# Reading an antibody interface with a bacterial RNA-binding protein

The target is an RNA-binding protein from a Deltaproteobacteria bacterium: MCQSTVYLRKEDGTQEEVLAEVASIIPEGGKLRLISLFGEEKVIDAQIEEIDLLEHKIMVRPLR

The starting binder is an antibody Fv: VH: QVQLVESGGGVVRPGRSLRLSCAASGFTFSKFSMNWVRQAPGKGLEWVAYIYKDGSDKYYRDSVKGRFTISRDDSKNTLYLQMNSLRTEDTAVYYCARANEVDVGLFFEYFIMDVWGLGTTVTVSS VL: DIVMTQSPLSLSVTPGEPASISCRSSQSLEFTPAFSNLDWYLQKPGHSPQLLIYLGSRRFSGVPDRFSGSGSGTEYTLKISRVEAEDVGVYYCMQNYLFPYTFGQGTKLEIK

Predicted complex (target, then binder):
């Protein structure tokens, strides 16, 4: 079972891995709550930029 | 039967404090995020505060930030709203509402307020 | 804060006739395409609010199919295909895109 990894696209155009093996994404009042298959949670100030299911990659960028 | 019952409302003067409780039954309280929503007499609905299910995150509307504190005690299946420095504009019926996570496709879950309490009345008057 | 503006603020409808309520937001409620952070609630006289529609168009469990939601971006509509007496109450749209969550002013529906 292949799960996607969330990457943050920074303002300088570089990418940073935020959370691997993401099972769910919950919008939370301007933030995204990311939950991995293993129960790790991260809350980030970002919005979805792109979802690439073939590459198992979710790109997010800062909300502002 | 899923149920939320608020208590702790009353009539108080400005500057005083009240603590509202919301007793949950019929579901596993610790698995749900919670909201407080209020309604001034003859007025519409106004969101007040939110707490994530594990208590890690809390958010407030600006007009209550610094005065109100949302908290939860999962061992008692109870949500709280501590209201300090009350003002006349805080006069309202206060509802607690359960935030349920629904699967909405792909990886996304979405919070809905699917169960609401009966409300408790807070009146702040000179 | 996102301002939610409902229109009309009051409706009087003959039983069996359609009703339509609009809700406009001061900014887009879509956090990603196809996900509109817009819910509709009904508060019947003397009761707590109850959820009708979420994500702009999805009916909550147990809500009759005469209720439908549509819209995207900043403009959303709730429609009732044939109004029944039990539909009386105040309808609210709510955005849950950004804190603070905000409601529209409410639309009071009455039966003629």
């Amino acid at each position: 079972m292949c799960q996607s990894t969330v990457y943050l696209r920074k303002e300088d155009g570089t990418q940073e891995e935020v959370l691997a093996e993401v099972a769910s994404i919950i919008p939370e009042g301007g933030k995204l709550r990311l939950i991995s298959l293993f129960g790790e949670e991260k809350v980030i100030d970002a919005q979805i930029e792109e979802i690439d299911l073939l590459e198992h990659k979710i790109m997010v960028r800062p909300l502002r | 039967q899923v149920q939320l019952v608020e208590s702790g409302g009353g009539v108080v003067r400005p500057g005083r404090s009240l603590r509202l409780s919301c007793a949950a039954s019929g579901f596993t309280f610790s698995k749900f995020s919670m909201n407080w929503v209020r309604q001034a007499p003859g007025k519409g609905l106004e969101w007040v505060a939110y707490i994530y299910k594990d208590g890690s995150d809390k958010y407030y509307r600006d007009s209550v930030k610094g005065r109100f504190t949302i908290s939860r005690d999962d061992s008692k299946n109870t949500l709280y709203l501590q209201m300090n420095s009350l003002r006349t504009e805080d006069t309202a019926v206060y509802y607690c509402a359960r935030a349920n996570e629904v699967d909405v496709g792909l990886f996304f879950e979405y919070f809905i307020m699917d169960v609401w309490g009966l409300g408790t009345t807070v009146t702040v008057s000179s | 804060d996102i301002v939610m503006t409902q229109s009309p603020l009051s409706l009087s409808v003959t039983p069996g006739e359609p009703a339509s309520i609009s809700c406009r937001s001061s900014q887009s409620l879509e956090f990603t395409p196809a996900f509109s952070n817009l819910d509709w609630y009904l508060q019947k006289p003397g009761h707590s609010p109850q959820l009708l529609i979420y994500l702009g168009s999805r009916r909550f469990s147990g809500v009759p199919d005469r209720f439908s939601g549509s819209g995207s971006g900043t403009e959303y509509t709730l429609k009732i295909s044939r109004v029944e007496a039990e539909d009386v109450g105040v309808y609210y749209c709510m955005q849950n895109y950004l804190f603070p969550y905000t409601f529209g002013q409410g639309t009071k529906l009455e039966i003629k």

Binder residues are labelled HC (heavy chain) or LC (light chain), and numbering runs sequentially along each chain. All structures and binding outcomes here are computed rather than measured.

The site consists mostly of strands. CDR-H3 forms backbone hydrogen bonds with target Ile25, while HC Phe107 and Phe108 cover a hydrophobic patch of target Ile25, Ile48, Ile51, Leu53 and Ile58. CDR-H2 faces the charged target residues Glu28, Arg33 and Glu41, and the light chain meets the turn around target Gly29 and Gly30. Each design is compared with the template, the best variant so far.

## 1. HC Y50E and LC Y97V

If we introduce HC Y50E and LC Y97V, we see looser predicted binding. In the template, HC Tyr50 hydrogen-bonds to target Glu28, and the LC Tyr97 backbone bonds to target Gly30. The variant cannot be placed reliably. Repulsion between glutamates is plausible, but neither swap is tested alone.

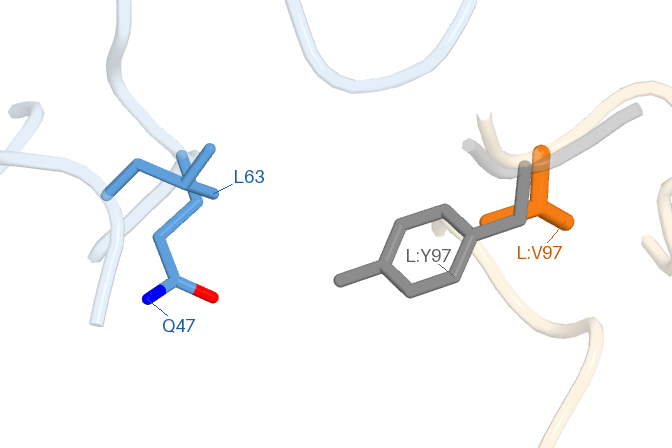
LC Y97V is shown with target Gln47 and Leu63, with the old side chain gray, the new one orange and the target residues blue. Here and below, any dashes link polar atoms that lie close in one sampled model; the text goes by what most predictions agree on, which may be fewer bonds.

## 2. HC Y52I and LC Y97N

Modeling suggests that HC Y52I with LC Y97N loosens binding. HC Tyr52 lies against target Arg33 and Glu41 and hydrogen-bonds to the latter. Isoleucine cannot supply that bond, which may contribute, although no dependable complex emerges to show either new residue's contacts.

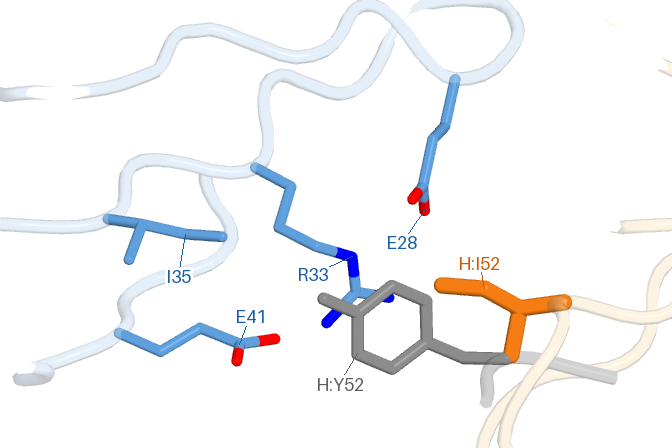
HC Y52I is shown with target Glu28, Arg33, Ile35 and Glu41.

## 3. LC T32V

In the LC T32V variant, the predicted hold on the target is about the same. The threonine has no lasting contact, whereas valine reaches target Ile48, and HC Leu106 now meets target Leu53. These added nonpolar contacts bring no clear benefit, so the starting design remains the template.

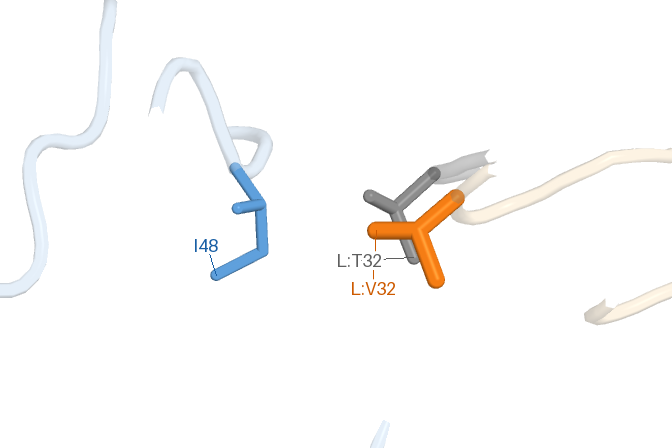
LC T32V is shown with target Ile48.

## 4. HC D103R

The HC D103R variant is a keeper, predicted to bind far better. The aspartate in CDR-H3 has no steady partner, but arginine hydrogen-bonds to target Ser24 and the backbone of target Ala23. Its length and hydrogen-bond donors probably let it reach groups that aspartate cannot. HC Leu106 also settles against target Leu53. This becomes the template.

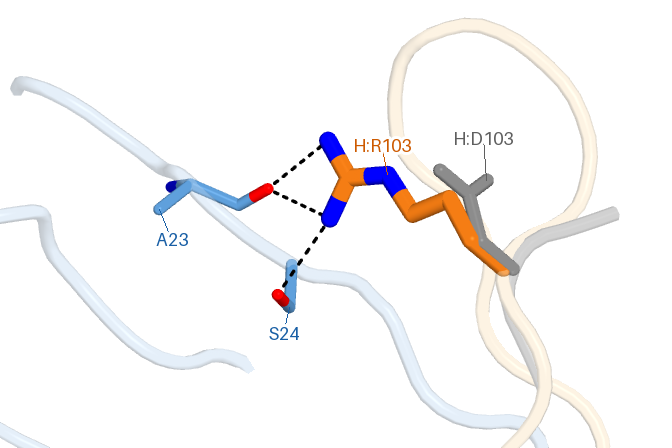
HC D103R is shown with target Ala23 and Ser24.

## 5. HC Y52R and LC F99H

HC Y52R with LC F99H is predicted to make a far looser binder. In the template, HC Tyr52 engages target Arg33 and Glu41, while LC Phe99 rests on target Glu28 and Gly29. The new contacts are uncertain. Arginine may repel target Arg33, and histidine may cover the turn less well.

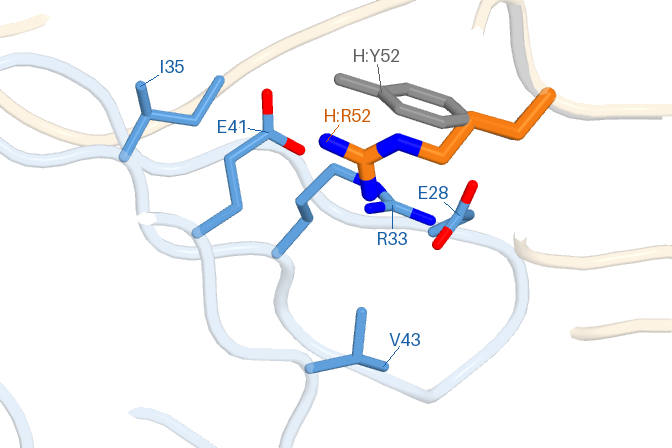
HC Y52R, laid onto the template's pose, is shown with target Glu28, Arg33, Ile35, Glu41 and Val43.

## 6. HC Y52S

If we introduce HC Y52S alone, predicted binding is far looser, and no reliable pose emerges. Serine keeps a hydroxyl but lacks the ring. We can infer that tyrosine's value lies in covering target Arg33 while carrying its hydroxyl out to target Glu41.

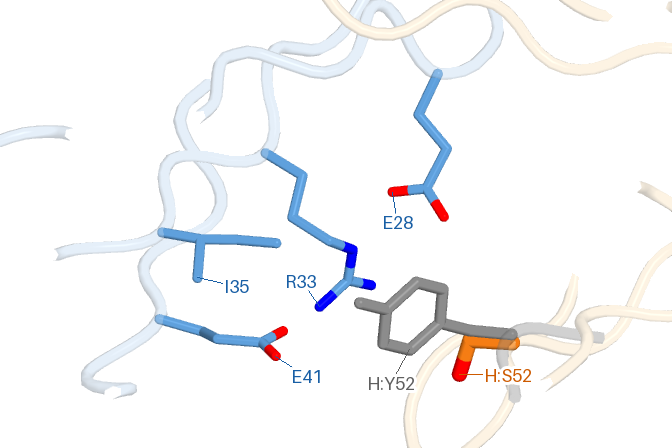
HC Y52S, laid onto the template's pose, is shown with target Glu28, Arg33, Ile35 and Glu41.

## 7. HC Y52Q and HC R103T

Modeling suggests that HC Y52Q with HC R103T greatly loosens binding. The pair removes both the ring beside target Arg33 and the arginine that reaches target Ala23 and Ser24. The variant's placement is uncertain, but designs 4 and 6 suggest that both losses matter.

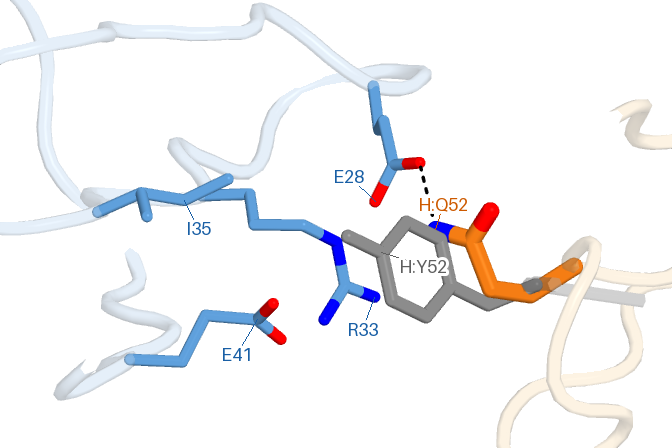
HC Y52Q is shown with target Glu28, Arg33, Ile35 and Glu41.

## 8. HC E109P and LC F35Y

With HC E109P and LC F35Y, the predicted hold is far weaker. HC Glu109 hydrogen-bonds to target Ser24 and pairs with the backbone of target Ile25, while LC Phe35 touches target Pro27. Proline lacks an amide hydrogen and may disrupt that pairing, though two swaps and an unsettled pose leave the cause open.

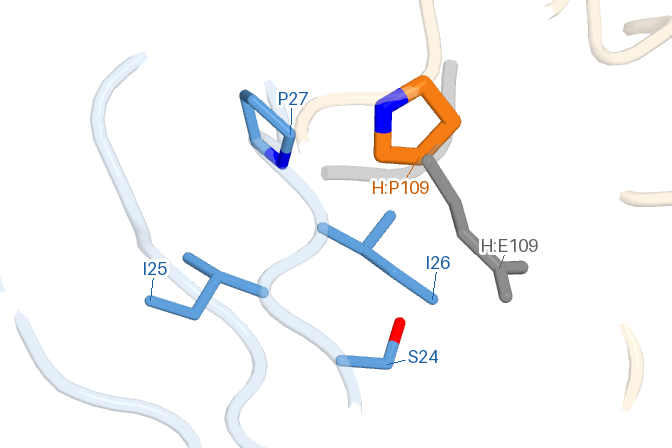
HC E109P is shown with target Ser24, Ile25, Ile26 and Pro27.

## 9. LC F31V

The LC F31V variant brings no clear predicted gain or loss. Phenylalanine contacts target Pro27, Leu32 and Ile48, and the smaller valine keeps none of these. HC Phe108 picks up target Pro27, which may compensate. Design 4 remains the template.

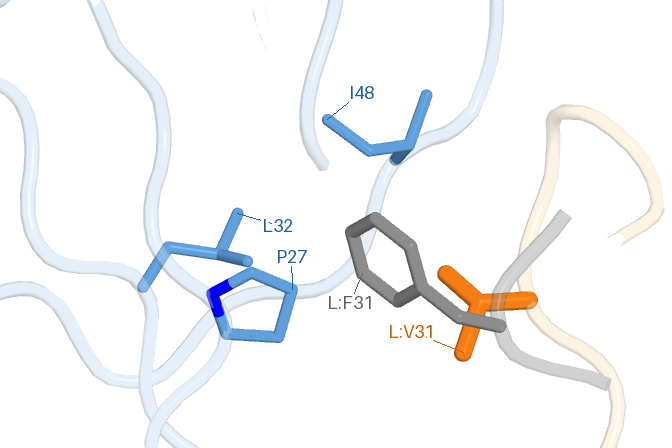
LC F31V is shown with target Pro27, Leu32 and Ile48.

## 10. HC Y52K and LC T32L

HC Y52K with LC T32L is expected to make a far looser binder. Lysine replaces tyrosine's hydrogen bond to target Glu41 with a salt bridge, but puts positive charge beside target Arg33. Leucine leans on target Ile48, which threonine only grazes. Repulsion and the missing ring may outweigh these new contacts.

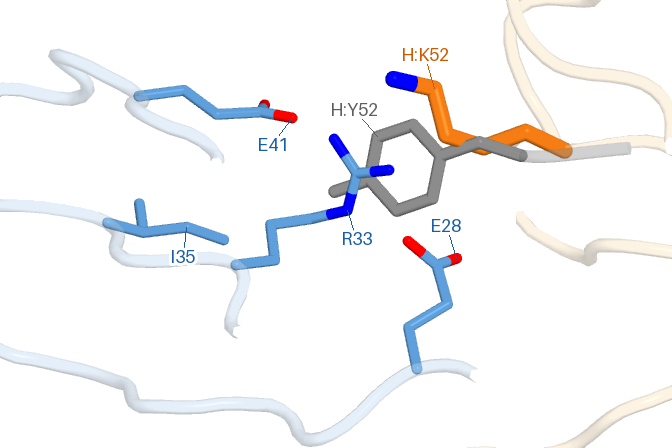
HC Y52K is shown with target Glu28, Arg33, Ile35 and Glu41.

## 11. HC Y110F and LC E30V

If we introduce HC Y110F and LC E30V, we see tighter predicted binding. HC Tyr110 has no stable contact, but phenylalanine sits against target Pro27, a natural partner for a nonpolar ring. LC position 30 makes no steady contact either way, and HC Glu109 loses touch with target Ile26. Neither swap is isolated, and both enter the template.

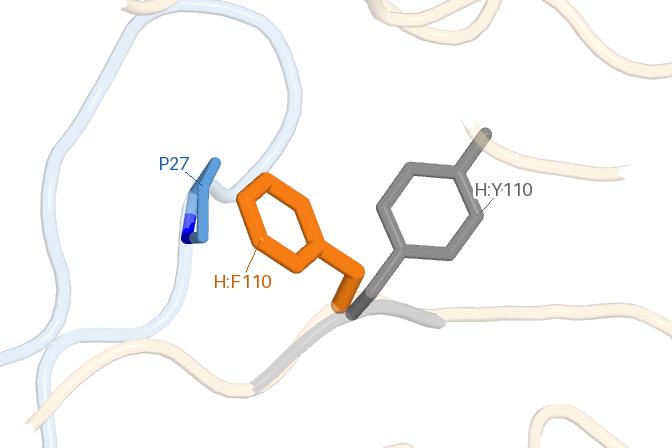
HC Y110F is shown with target Pro27.

## 12. LC L98A

The modeled complex suggests that LC L98A leaves binding essentially unchanged. Both leucine and alanine merely brush target Gly29 and Gly30, so the larger side chain seems to contribute little. The template keeps leucine.

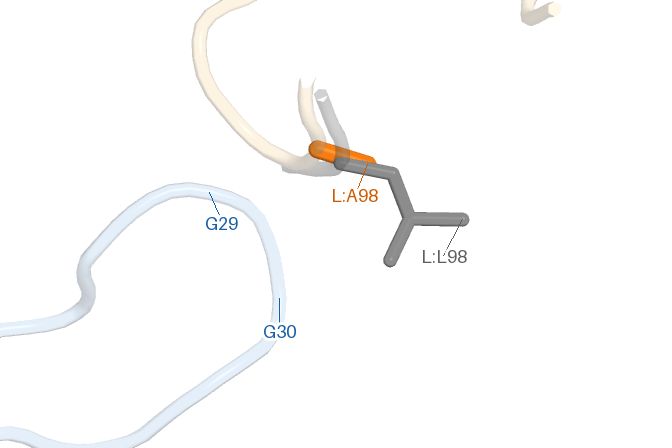
LC L98A is shown with target Gly29 and Gly30.

## 13. LC N37L and LC G56A

With LC N37L and LC G56A, the predicted hold is stronger. Unlike asparagine, leucine contacts target Pro27, plausibly extending its nonpolar cover. LC position 56 has no lasting target contact before or after. Elsewhere, HC Glu109, HC Phe111 and LC Thr32 gain contact with target Ile26, Glu28 and Ile48, respectively. The credit belongs to the pair, and both swaps are carried forward.

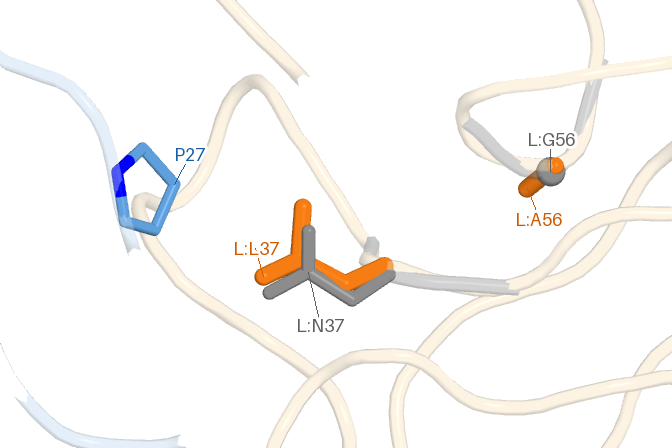
LC N37L and LC G56A are shown with target Pro27.

## 14. HC E109S and LC L37Y

The variant with HC E109S and LC L37Y is one to drop, predicted to bind worse. Serine retains the backbone bond to target Ile25 and contact with Ile26, but loses glutamate's hydrogen bond to target Ser24. Tyrosine still meets target Pro27. Either the lost bond or the added bulk could be responsible.

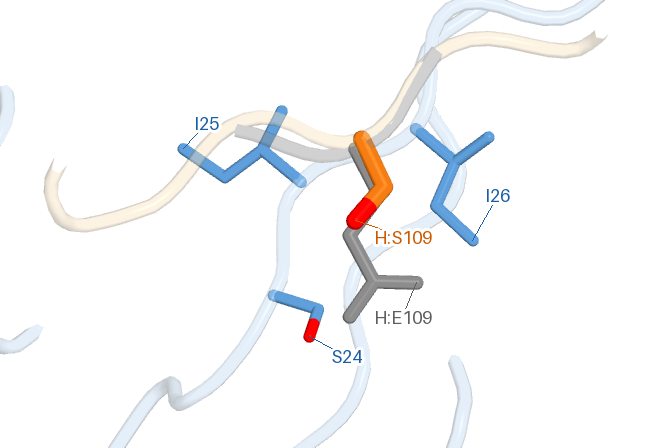
HC E109S is shown with target Ser24, Ile25 and Ile26.

## 15. HC Y50F and HC L106F

HC Y50F with HC L106F is predicted to make the binder neither clearly tighter nor looser. Without its hydroxyl, HC position 50 only skims target Glu28, but HC Tyr59 takes up the hydrogen bonding, perhaps compensating. HC Phe106 contacts target Leu53, as leucine does. The template stays.

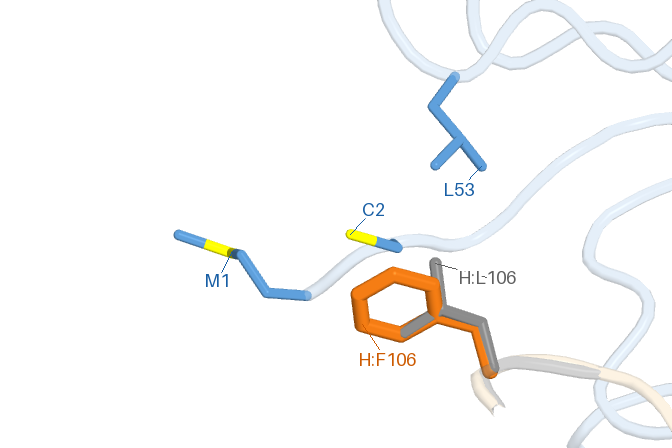
HC L106F is shown with target Met1, Cys2 and Leu53.

## 16. HC Y50N and LC Y97H

If we introduce HC Y50N and LC Y97H, predicted binding holds roughly steady. HC Asn50 loses target Glu28, and HC Tyr59 again steps in. LC His97 preserves the bond to target Gly30, which uses only backbone atoms. Neither swap is retained.

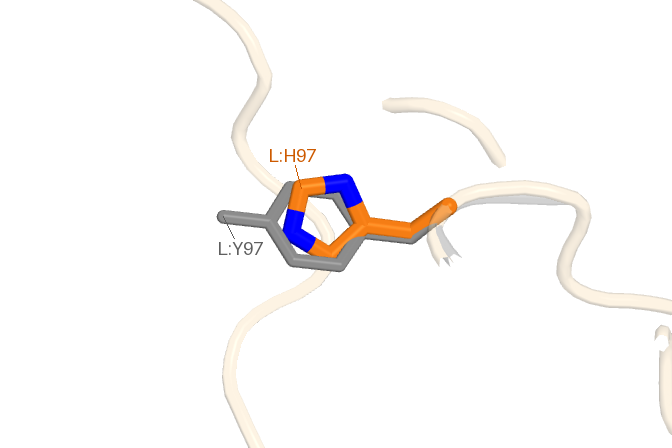
LC Y97H is shown with no target residue near enough to draw.

## 17. HC F111L and LC T32I

The modeled complex suggests that HC F111L with LC T32I makes little difference to binding. Leucine keeps phenylalanine's contacts with target Ile26 and Glu28, and isoleucine keeps threonine's with target Ile48. Elsewhere, HC Tyr59 gains target Lys31, while HC Glu109 loses target Ile26 and LC Leu37 loses target Pro27. The template stands.

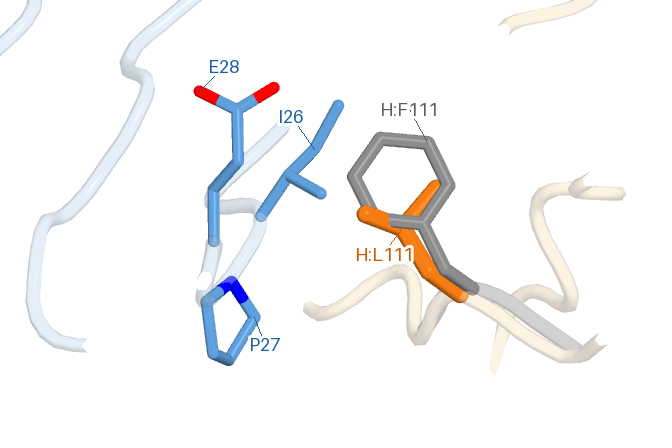
HC F111L is shown with target Ile26, Pro27 and Glu28.

## What this target wants

Design 13 is the overall best, predicted to bind far better than the start, with a confidently modeled interface. It carries HC D103R and Y110F, plus LC E30V, N37L and G56A.

Its sequence is: VH: QVQLVESGGGVVRPGRSLRLSCAASGFTFSKFSMNWVRQAPGKGLEWVAYIYKDGSDKYYRDSVKGRFTISRDDSKNTLYLQMNSLRTEDTAVYYCARANEVRVGLFFEFFIMDVWGLGTTVTVSS VL: DIVMTQSPLSLSVTPGEPASISCRSSQSLVFTPAFSLLDWYLQKPGHSPQLLIYLASRRFSGVPDRFSGSGSGTEYTLKISRVEAEDVGVYYCMQNYLFPYTFGQGTKLEIK

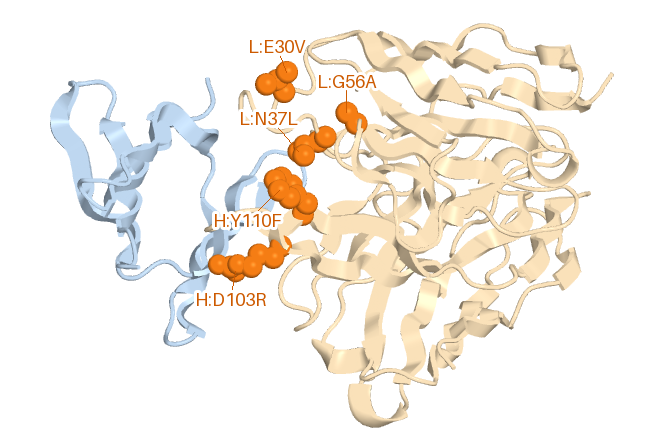
The final complex is shown with the target pale blue, the binder pale orange and the side chains that differ from the start as orange spheres.

The predictions favor a CDR-H3 that pairs with the backbone of target Ile25. HC Phe107 and Phe108 cover the adjoining hydrophobic patch, though neither is varied here. Near target Ser24, long polar side chains are favored: arginine at HC 103 and, less certainly, glutamate at HC 109. Target Pro27 appears to suit nonpolar partners such as HC Phe110 and LC Leu37, although each arrives with a second swap.

Beside target Arg33 and Glu41, the predictions favor tyrosine at HC 52, since every design that replaces it fares worse. HC 106 and 111 and LC 31 and 98 tolerate the nonpolar alternatives tried. On the weaker evidence of paired swaps, the predictions also argue against proline in the paired stretch of CDR-H3, and against adding negative charge beside target Glu28 or positive charge beside target Arg33.